Biochemist: The target is a molybdopterin synthase sulfur carrier subunit from TACK group archaea: MKVEVRAFATLSNLVGGGFLEVELPEGSTVGDLLADLARRLGRPFREAVMEEDGHLSKYVKVFVSGRDIDFLSGLDTTLKDGDEVALLPLAGGG

The starting design is a 72-residue minibinder: MRIRVERERGEAVANFEDEEGDLLAVFVAYKDDDGNVVPTPYFASEDDEEGRRIFRENRDTVRRVVRYVRRQ

Structure prediction before any mutation:
């Protein structure tokens, strides 16, 4: 299946200028996608998006087809063909 | 409700947060590869209708974000 990845603001330069298409096995999750991106894009992406323990950075929000994964299944959210996964940085407080 | 707008070359992000600082909705505008301005809503609450209401009630902010990107 194919998913679209969009990254904005300071994350865009880490993700092919802000957009990539990624092919994944059917039934892959958001976590699987992020692992694939970390492998493809290397340390700069991994360090920006993930914590040392493998969890998502608290400074990044992830949306699947416009919906925050915190209201889905988090990193275990299953992706479908044609889904858009958006990565948005959270600015430090006010 | 708190509104925070971030601007970059070719894109702008309006974050809509509750009083505790939790994200409720995000409105993004960016230029695609063809130079078209693409408005994109993201919903960070349980109810999409809340995000749509927020964008309606704050249309001046949404329009400003789009206009900024168009001029880039």
């Amino acid at each position: 299946m194919k998913v679209e990845v969009r990254a904005f603001a300071t994350l865009s330069n880490l993700v092919g200028g802000g957009f990539l298409e990624v092919e994944l096995p059917e039934g892959s999750t958001v976590g699987d996608l992020l692992a694939d991106l970390a492998r493809r894009l290397g340390r700069p992406f991994r360090e920006a998006v993930m914590e040392e323990d493998g969890h998502l950075s608290k400074y990044v929000k992830v949306f699947v087809s416009g919906r925050d994964i915190d209201f889905l299944s988090g990193l275990d959210t299953t992706l479908k063909d044609g889904d858009e996964v958006a990565l948005l940085p959270l600015a430090g407080g006010g | 409700m708190r509104i925070r707008v971030e601007r970059e070359r070719g894109e702008a992000v309006a974050n809509f947060e509750d009083e505790e600082g939790d994200l409720l909705a995000v409105f993004v505008a960016y230029k695609d590869d063809d130079g078209n301005v693409v408005p994109t809503p993201y919903f960070a609450s349980e109810d999409d209708e809340e995000g749509r209401r927020i964008f309606r009630e704050n249309r001046d902010t949404v329009r400003r974000v789009v206009r900024y990107v168009r001029r880039q």

How does it sit?

Structural biologist: Every structure and effect here comes from a computer prediction of the interface, not from measurement. The binder lays its sheet over target Phe8 and Leu88. Its fourth strand forms backbone hydrogen bonds with target Gly66 and Asp68, and the following loop reaches target Arg67 and Phe71.

Biochemist: What happens in the opening round, with R2N?

Structural biologist: Computed binding is essentially unchanged. Arg2, on the binder's first strand, only grazes target Gly94, and asparagine makes no lasting contact, so the position seems to contribute little. The starting design remains our template.

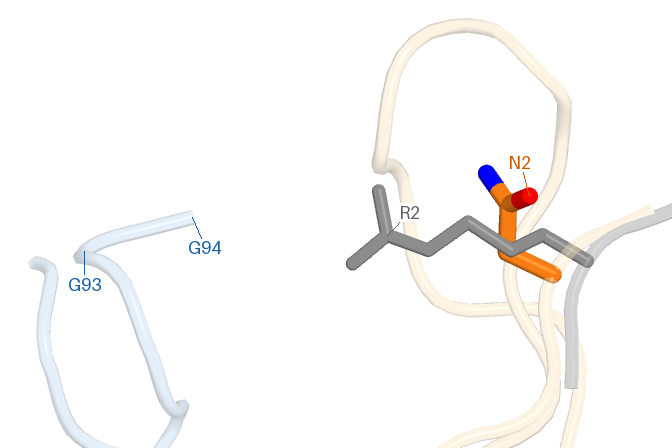
R2N near target Gly93 and Gly94, with the old side chain gray, the new one orange and target residues blue. Here and below, any dashes link polar atoms that lie close in one sampled model; a bond that most other predictions lack is treated as absent in the text.

Biochemist: And Y30M, on the third strand?

Structural biologist: It is predicted to bind more weakly. Binder Tyr30 hydrogen-bonds to target Arg6 and rests against Arg6 and Phe8. Methionine offers neither ring nor hydroxyl, which may be the trouble, though the variant cannot be placed reliably.

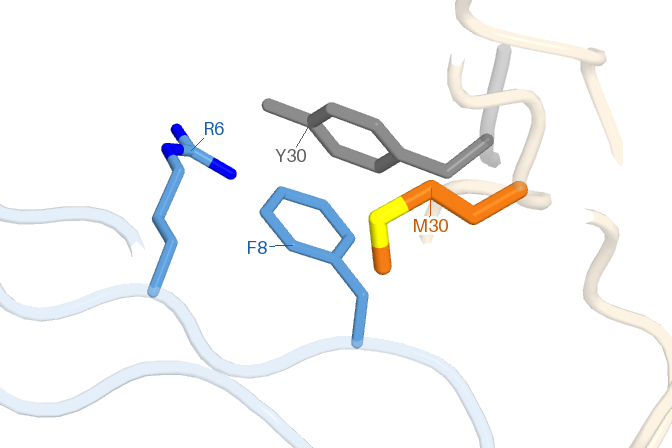
Y30M with target Arg6 and Phe8.

Biochemist: What about Y42I, on the fourth strand?

Structural biologist: Computed binding goes down sharply. Binder Tyr42 covers target Phe8, Phe63, Gly66, Ala86 and Leu88, and hydrogen-bonds to Glu84. Isoleucine, branched close to the backbone, may fit that surface poorly, but there is no trustworthy pose to show it. We keep tyrosine.

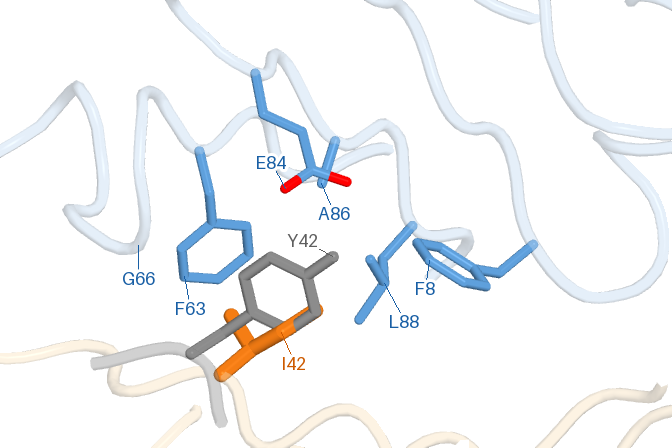
Y42I among target Phe8, Phe63, Gly66, Glu84, Ala86 and Leu88.

Biochemist: Next door, what does F43E do?

Structural biologist: The variant is predicted to bind more tightly and becomes the template. Both residues make the same backbone hydrogen bonds to target Gly66 and Asp68. Binder Ser45 gains a backbone hydrogen bond to target Arg67, while binder Ala44 leaves target Asp68 and binder Asp48 loses its salt bridge to Arg67. A negative charge may suit the neighborhood of that arginine, although Glu43 forms no salt bridge itself.

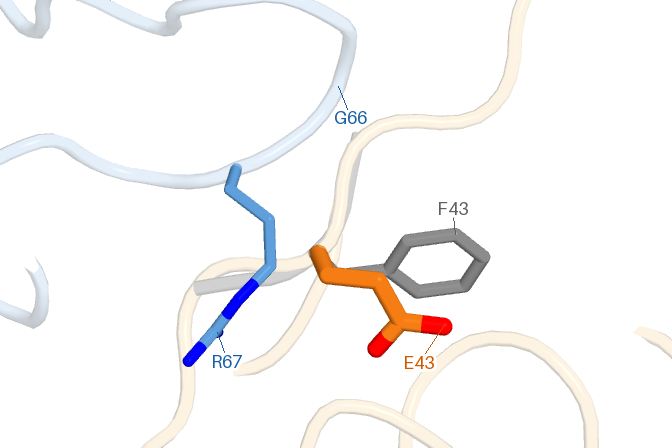
F43E beside target Gly66 and Arg67.

Biochemist: How does P39L fare, earlier on that strand?

Structural biologist: It is predicted to bind far more weakly, so proline stays. Binder Pro39 has no stable contact with the target, and the variant's placement is uncertain, so contacts don't explain this. Proline's rigid ring may help shape the strand.

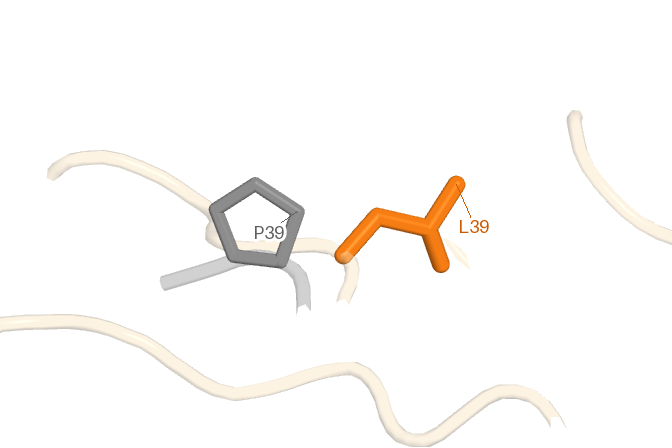
P39L, with no target residue close enough to draw.

Biochemist: And E11N, on the second strand?

Structural biologist: Computed binding goes down steeply. Binder Glu11 lies against target Phe8 and hydrogen-bonds to the backbone of Ala9. Asparagine is shorter and uncharged, so it may be unable to do both, but no dependable pose emerges.

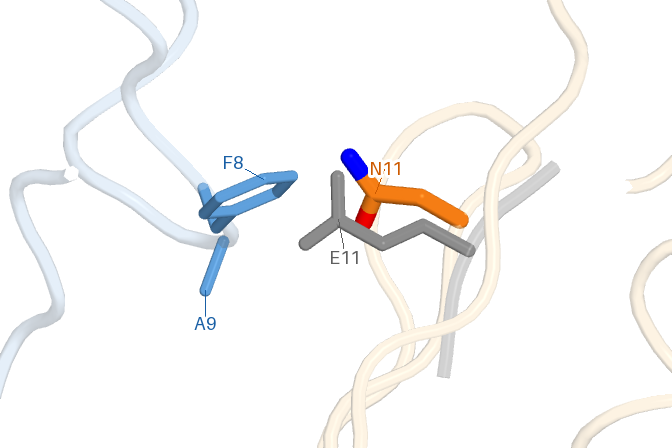
E11N with target Phe8 and Ala9.

Biochemist: What about S45W, in the loop after the fourth strand?

Structural biologist: That variant is predicted to bind much more weakly. Binder Ser45 reaches target Arg67 through a backbone hydrogen bond. Tryptophan's bulk could crowd the loop, though its position is too uncertain to tell. The template stands.

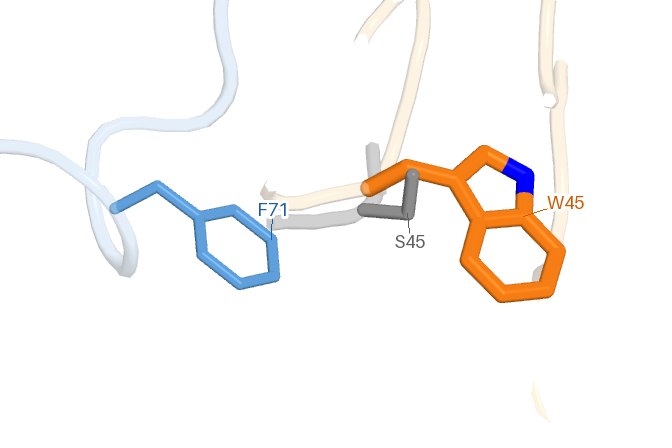
S45W near target Phe71.

Biochemist: What does E11V do?

Structural biologist: Computed binding goes down a long way, with no reliable pose. Valine could in principle touch target Phe8, but its side chain cannot replace glutamate's hydrogen bond to Ala9. Hydrophobicity alone seems insufficient here.

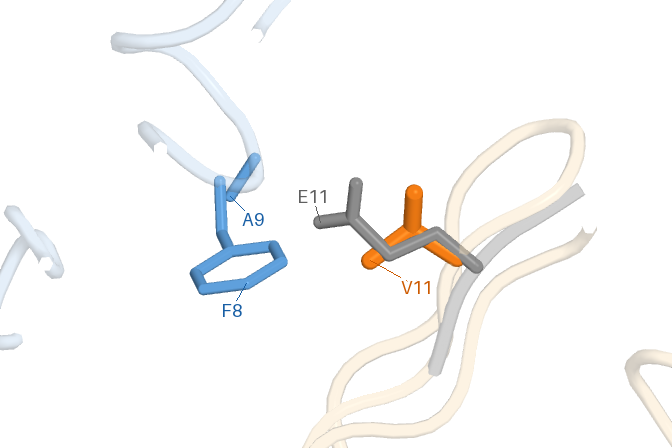
E11V laid onto the template's pose, beside target Phe8 and Ala9.

Biochemist: And the loop mutation L23Q?

Structural biologist: It is predicted to bind far more weakly. Binder Leu23 sits against target Lys61, whereas glutamine merely brushes Lys61, Phe63 and Leu90. Binder Asp48 also loses contact with target Arg67. These surroundings, including lysine's hydrocarbon stem, probably prefer a nonpolar partner, and leucine stays.

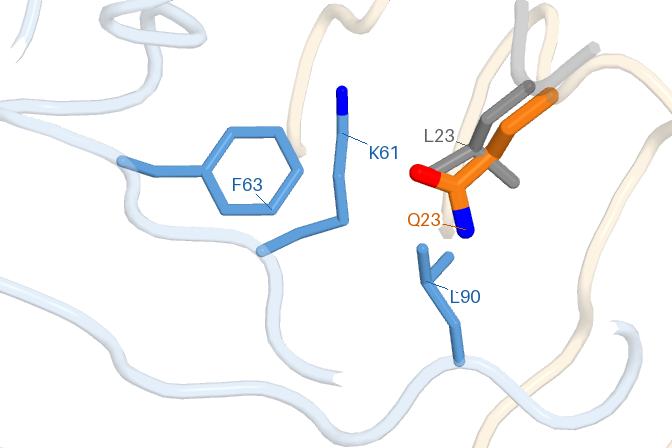
L23Q with target Lys61, Phe63 and Leu90.

Biochemist: How about E11S?

Structural biologist: Computed binding goes down markedly. Serine keeps no lasting contact with target Phe8 or Ala9, and binder Ser45 loses its bond to target Arg67. Taken with asparagine and valine, this suggests the site needs glutamate's reach, and perhaps its charge.

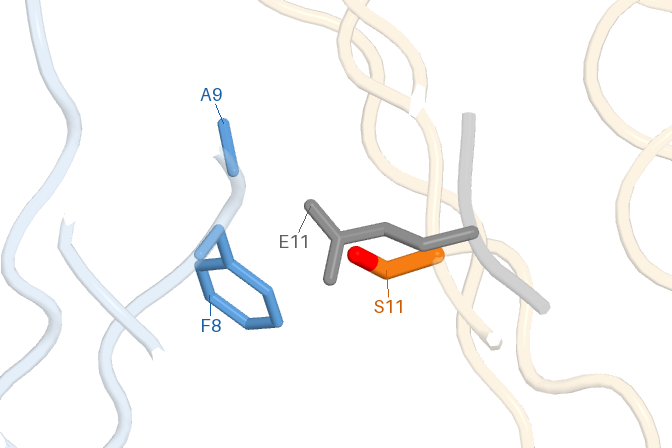
E11S beside target Phe8 and Ala9.

Biochemist: What comes of E43R?

Structural biologist: Arginine is predicted to bind more weakly than the template's glutamate. The backbone bonds to target Gly66 and Asp68 survive, and binder Ala44 regains target Asp68, but binder Ser45 and Asp48 both let go of target Arg67. Repulsion between the two arginines is plausible and fits glutamate's advantage over phenylalanine.

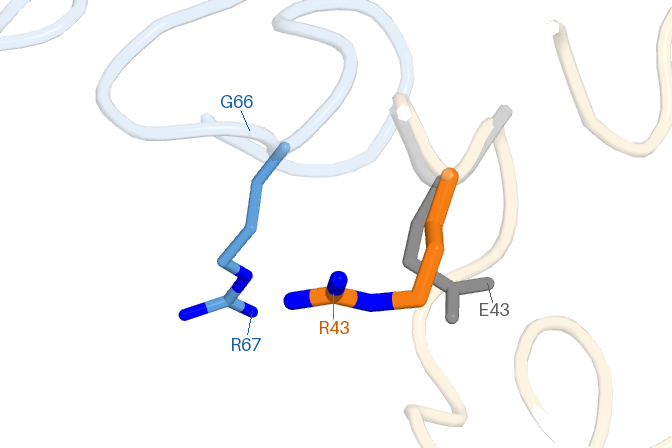
E43R with target Gly66 and Arg67.

Biochemist: And Y30H?

Structural biologist: Computed binding goes down. Histidine only skims target Arg6 and Phe8, without tyrosine's hydrogen bond, and binder Ser45 loses its bond to target Arg67. Since neither methionine nor a smaller ring matches it, tyrosine's large ring and hydroxyl probably serve together. It stays.

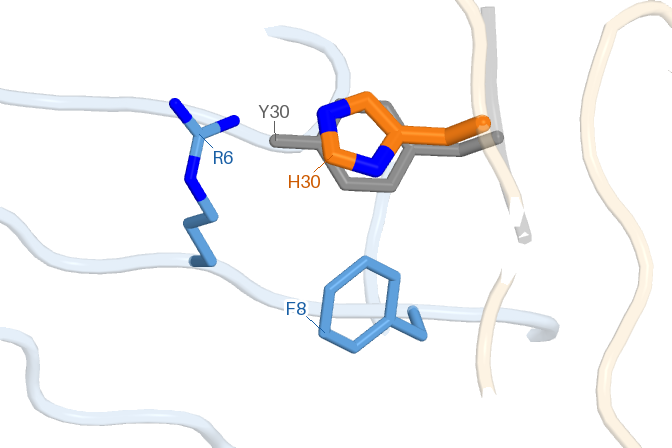
Y30H beside target Arg6 and Phe8.

Biochemist: What happens with Y42L?

Structural biologist: It is predicted to bind more tightly, and the template now carries F43E/Y42L. Leucine keeps target Phe63 and Gly66 but gives up Phe8, Ala86 and the hydrogen bond to Glu84, while binder Ala44 loses target Phe63. Those losses don't explain the gain, but they suggest the ring and hydroxyl are dispensable. Leucine branches farther from the backbone than isoleucine and may fit better, though isoleucine was tried in an earlier template.

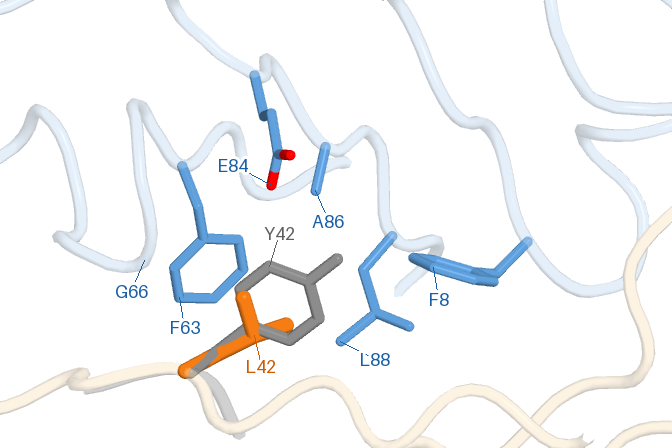
Y42L among target Phe8, Phe63, Gly66, Glu84, Ala86 and Leu88.

Biochemist: And S45M?

Structural biologist: Computed binding goes down, so serine stays. The backbone bond to target Arg67 persists, binder Leu42 and Ala44 pick up target Ala86 and Asp68 respectively, and binder Asp48 regains its salt bridge to Arg67. The added contacts don't account for a decline. Together with tryptophan, the result suggests this loop position prefers something small.

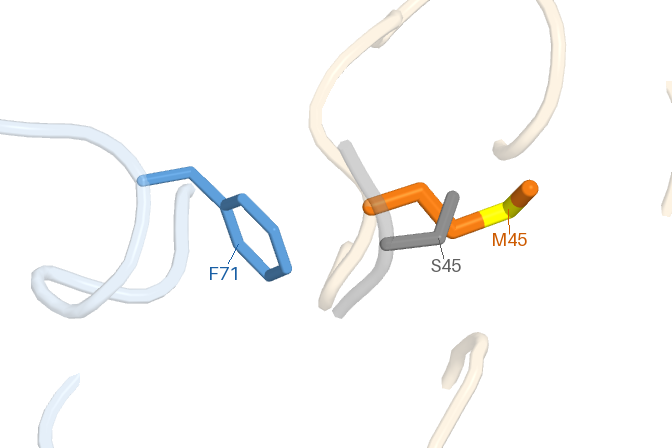
S45M near target Phe71.

Biochemist: What does V13I do, on the second strand?

Structural biologist: Computed binding goes up, and the mutation joins the template. Both side chains rest on target Leu88, and binder Ala44 recovers its contact with target Phe63. Isoleucine keeps valine's strand-friendly branching and adds one carbon, which probably fills the space against Leu88 more snugly.

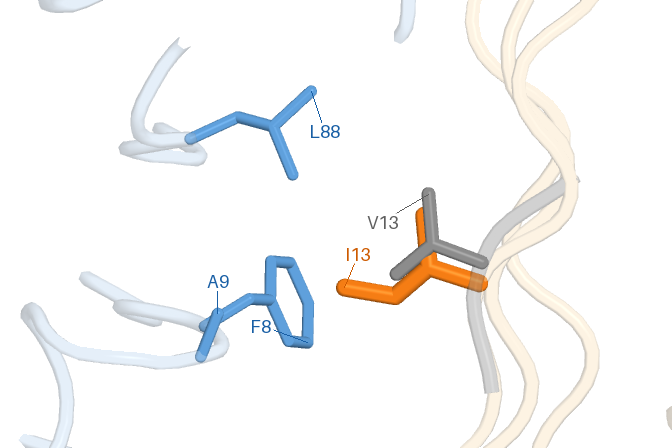
V13I with target Phe8, Ala9 and Leu88.

Biochemist: How does L42D fare?

Structural biologist: It is predicted to bind far more weakly and is not kept. Binder Leu42 nestles against target Phe63 and Gly66. Aspartate has a similar shape, but burying its charge there is likely costly. That remains an inference, as the variant has no reliable pose.

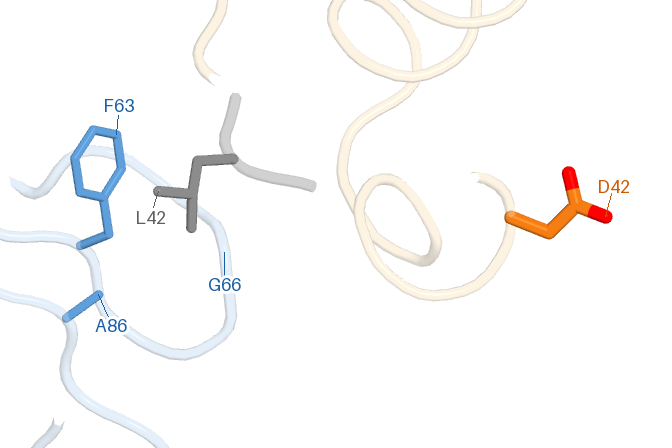
L42D laid onto the template's pose, with target Phe63, Gly66 and Ala86.

Biochemist: Which design comes out best overall?

Structural biologist: The one carrying V13I/Y42L/F43E, which has a confidently modelled interface and is predicted to bind far more tightly than the start: MRIRVERERGEAIANFEDEEGDLLAVFVAYKDDDGNVVPTPLEASEDDEEGRRIFRENRDTVRRVVRYVRRQ

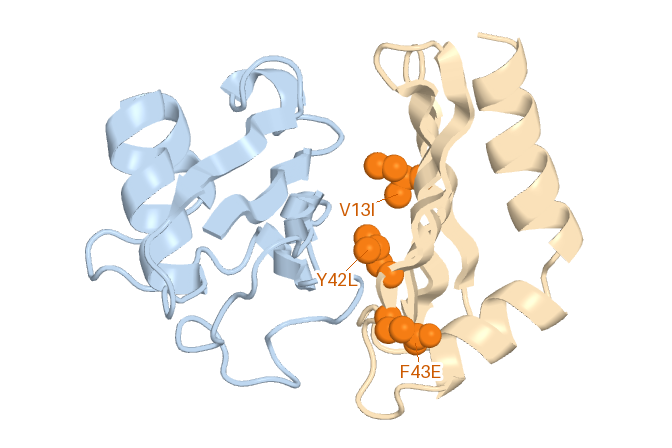
The whole final complex, target pale blue and binder pale orange, with side chains that differ from the start as orange spheres.

Biochemist: So what does this target want from a binder?

Structural biologist: The predictions favor a nonpolar core with well-placed hydrogen bonds around it. On the binder, that means Ile13 against target Leu88, Leu42 against Phe63 and Gly66, and Leu23 by Lys61 and Leu90. Binder Val26 and Val28 also cover target Leu88 and Phe8, though neither was varied. Around target Phe8, binder Glu11 supplies a long side chain that bonds to the Ala9 backbone, and Tyr30 a ring and hydroxyl for Arg6.

Binder position 43 pairs its backbone with target Gly66 and Asp68 and does best with an acidic side chain, near Arg67. A small Ser45 suits the adjoining loop, and Pro39 is worth keeping even without direct contact.

The predictions disfavor shorter side chains at binder position 11, glutamine at 23, methionine or histidine at 30, isoleucine or aspartate at 42, positive charge at 43 and bulk at 45.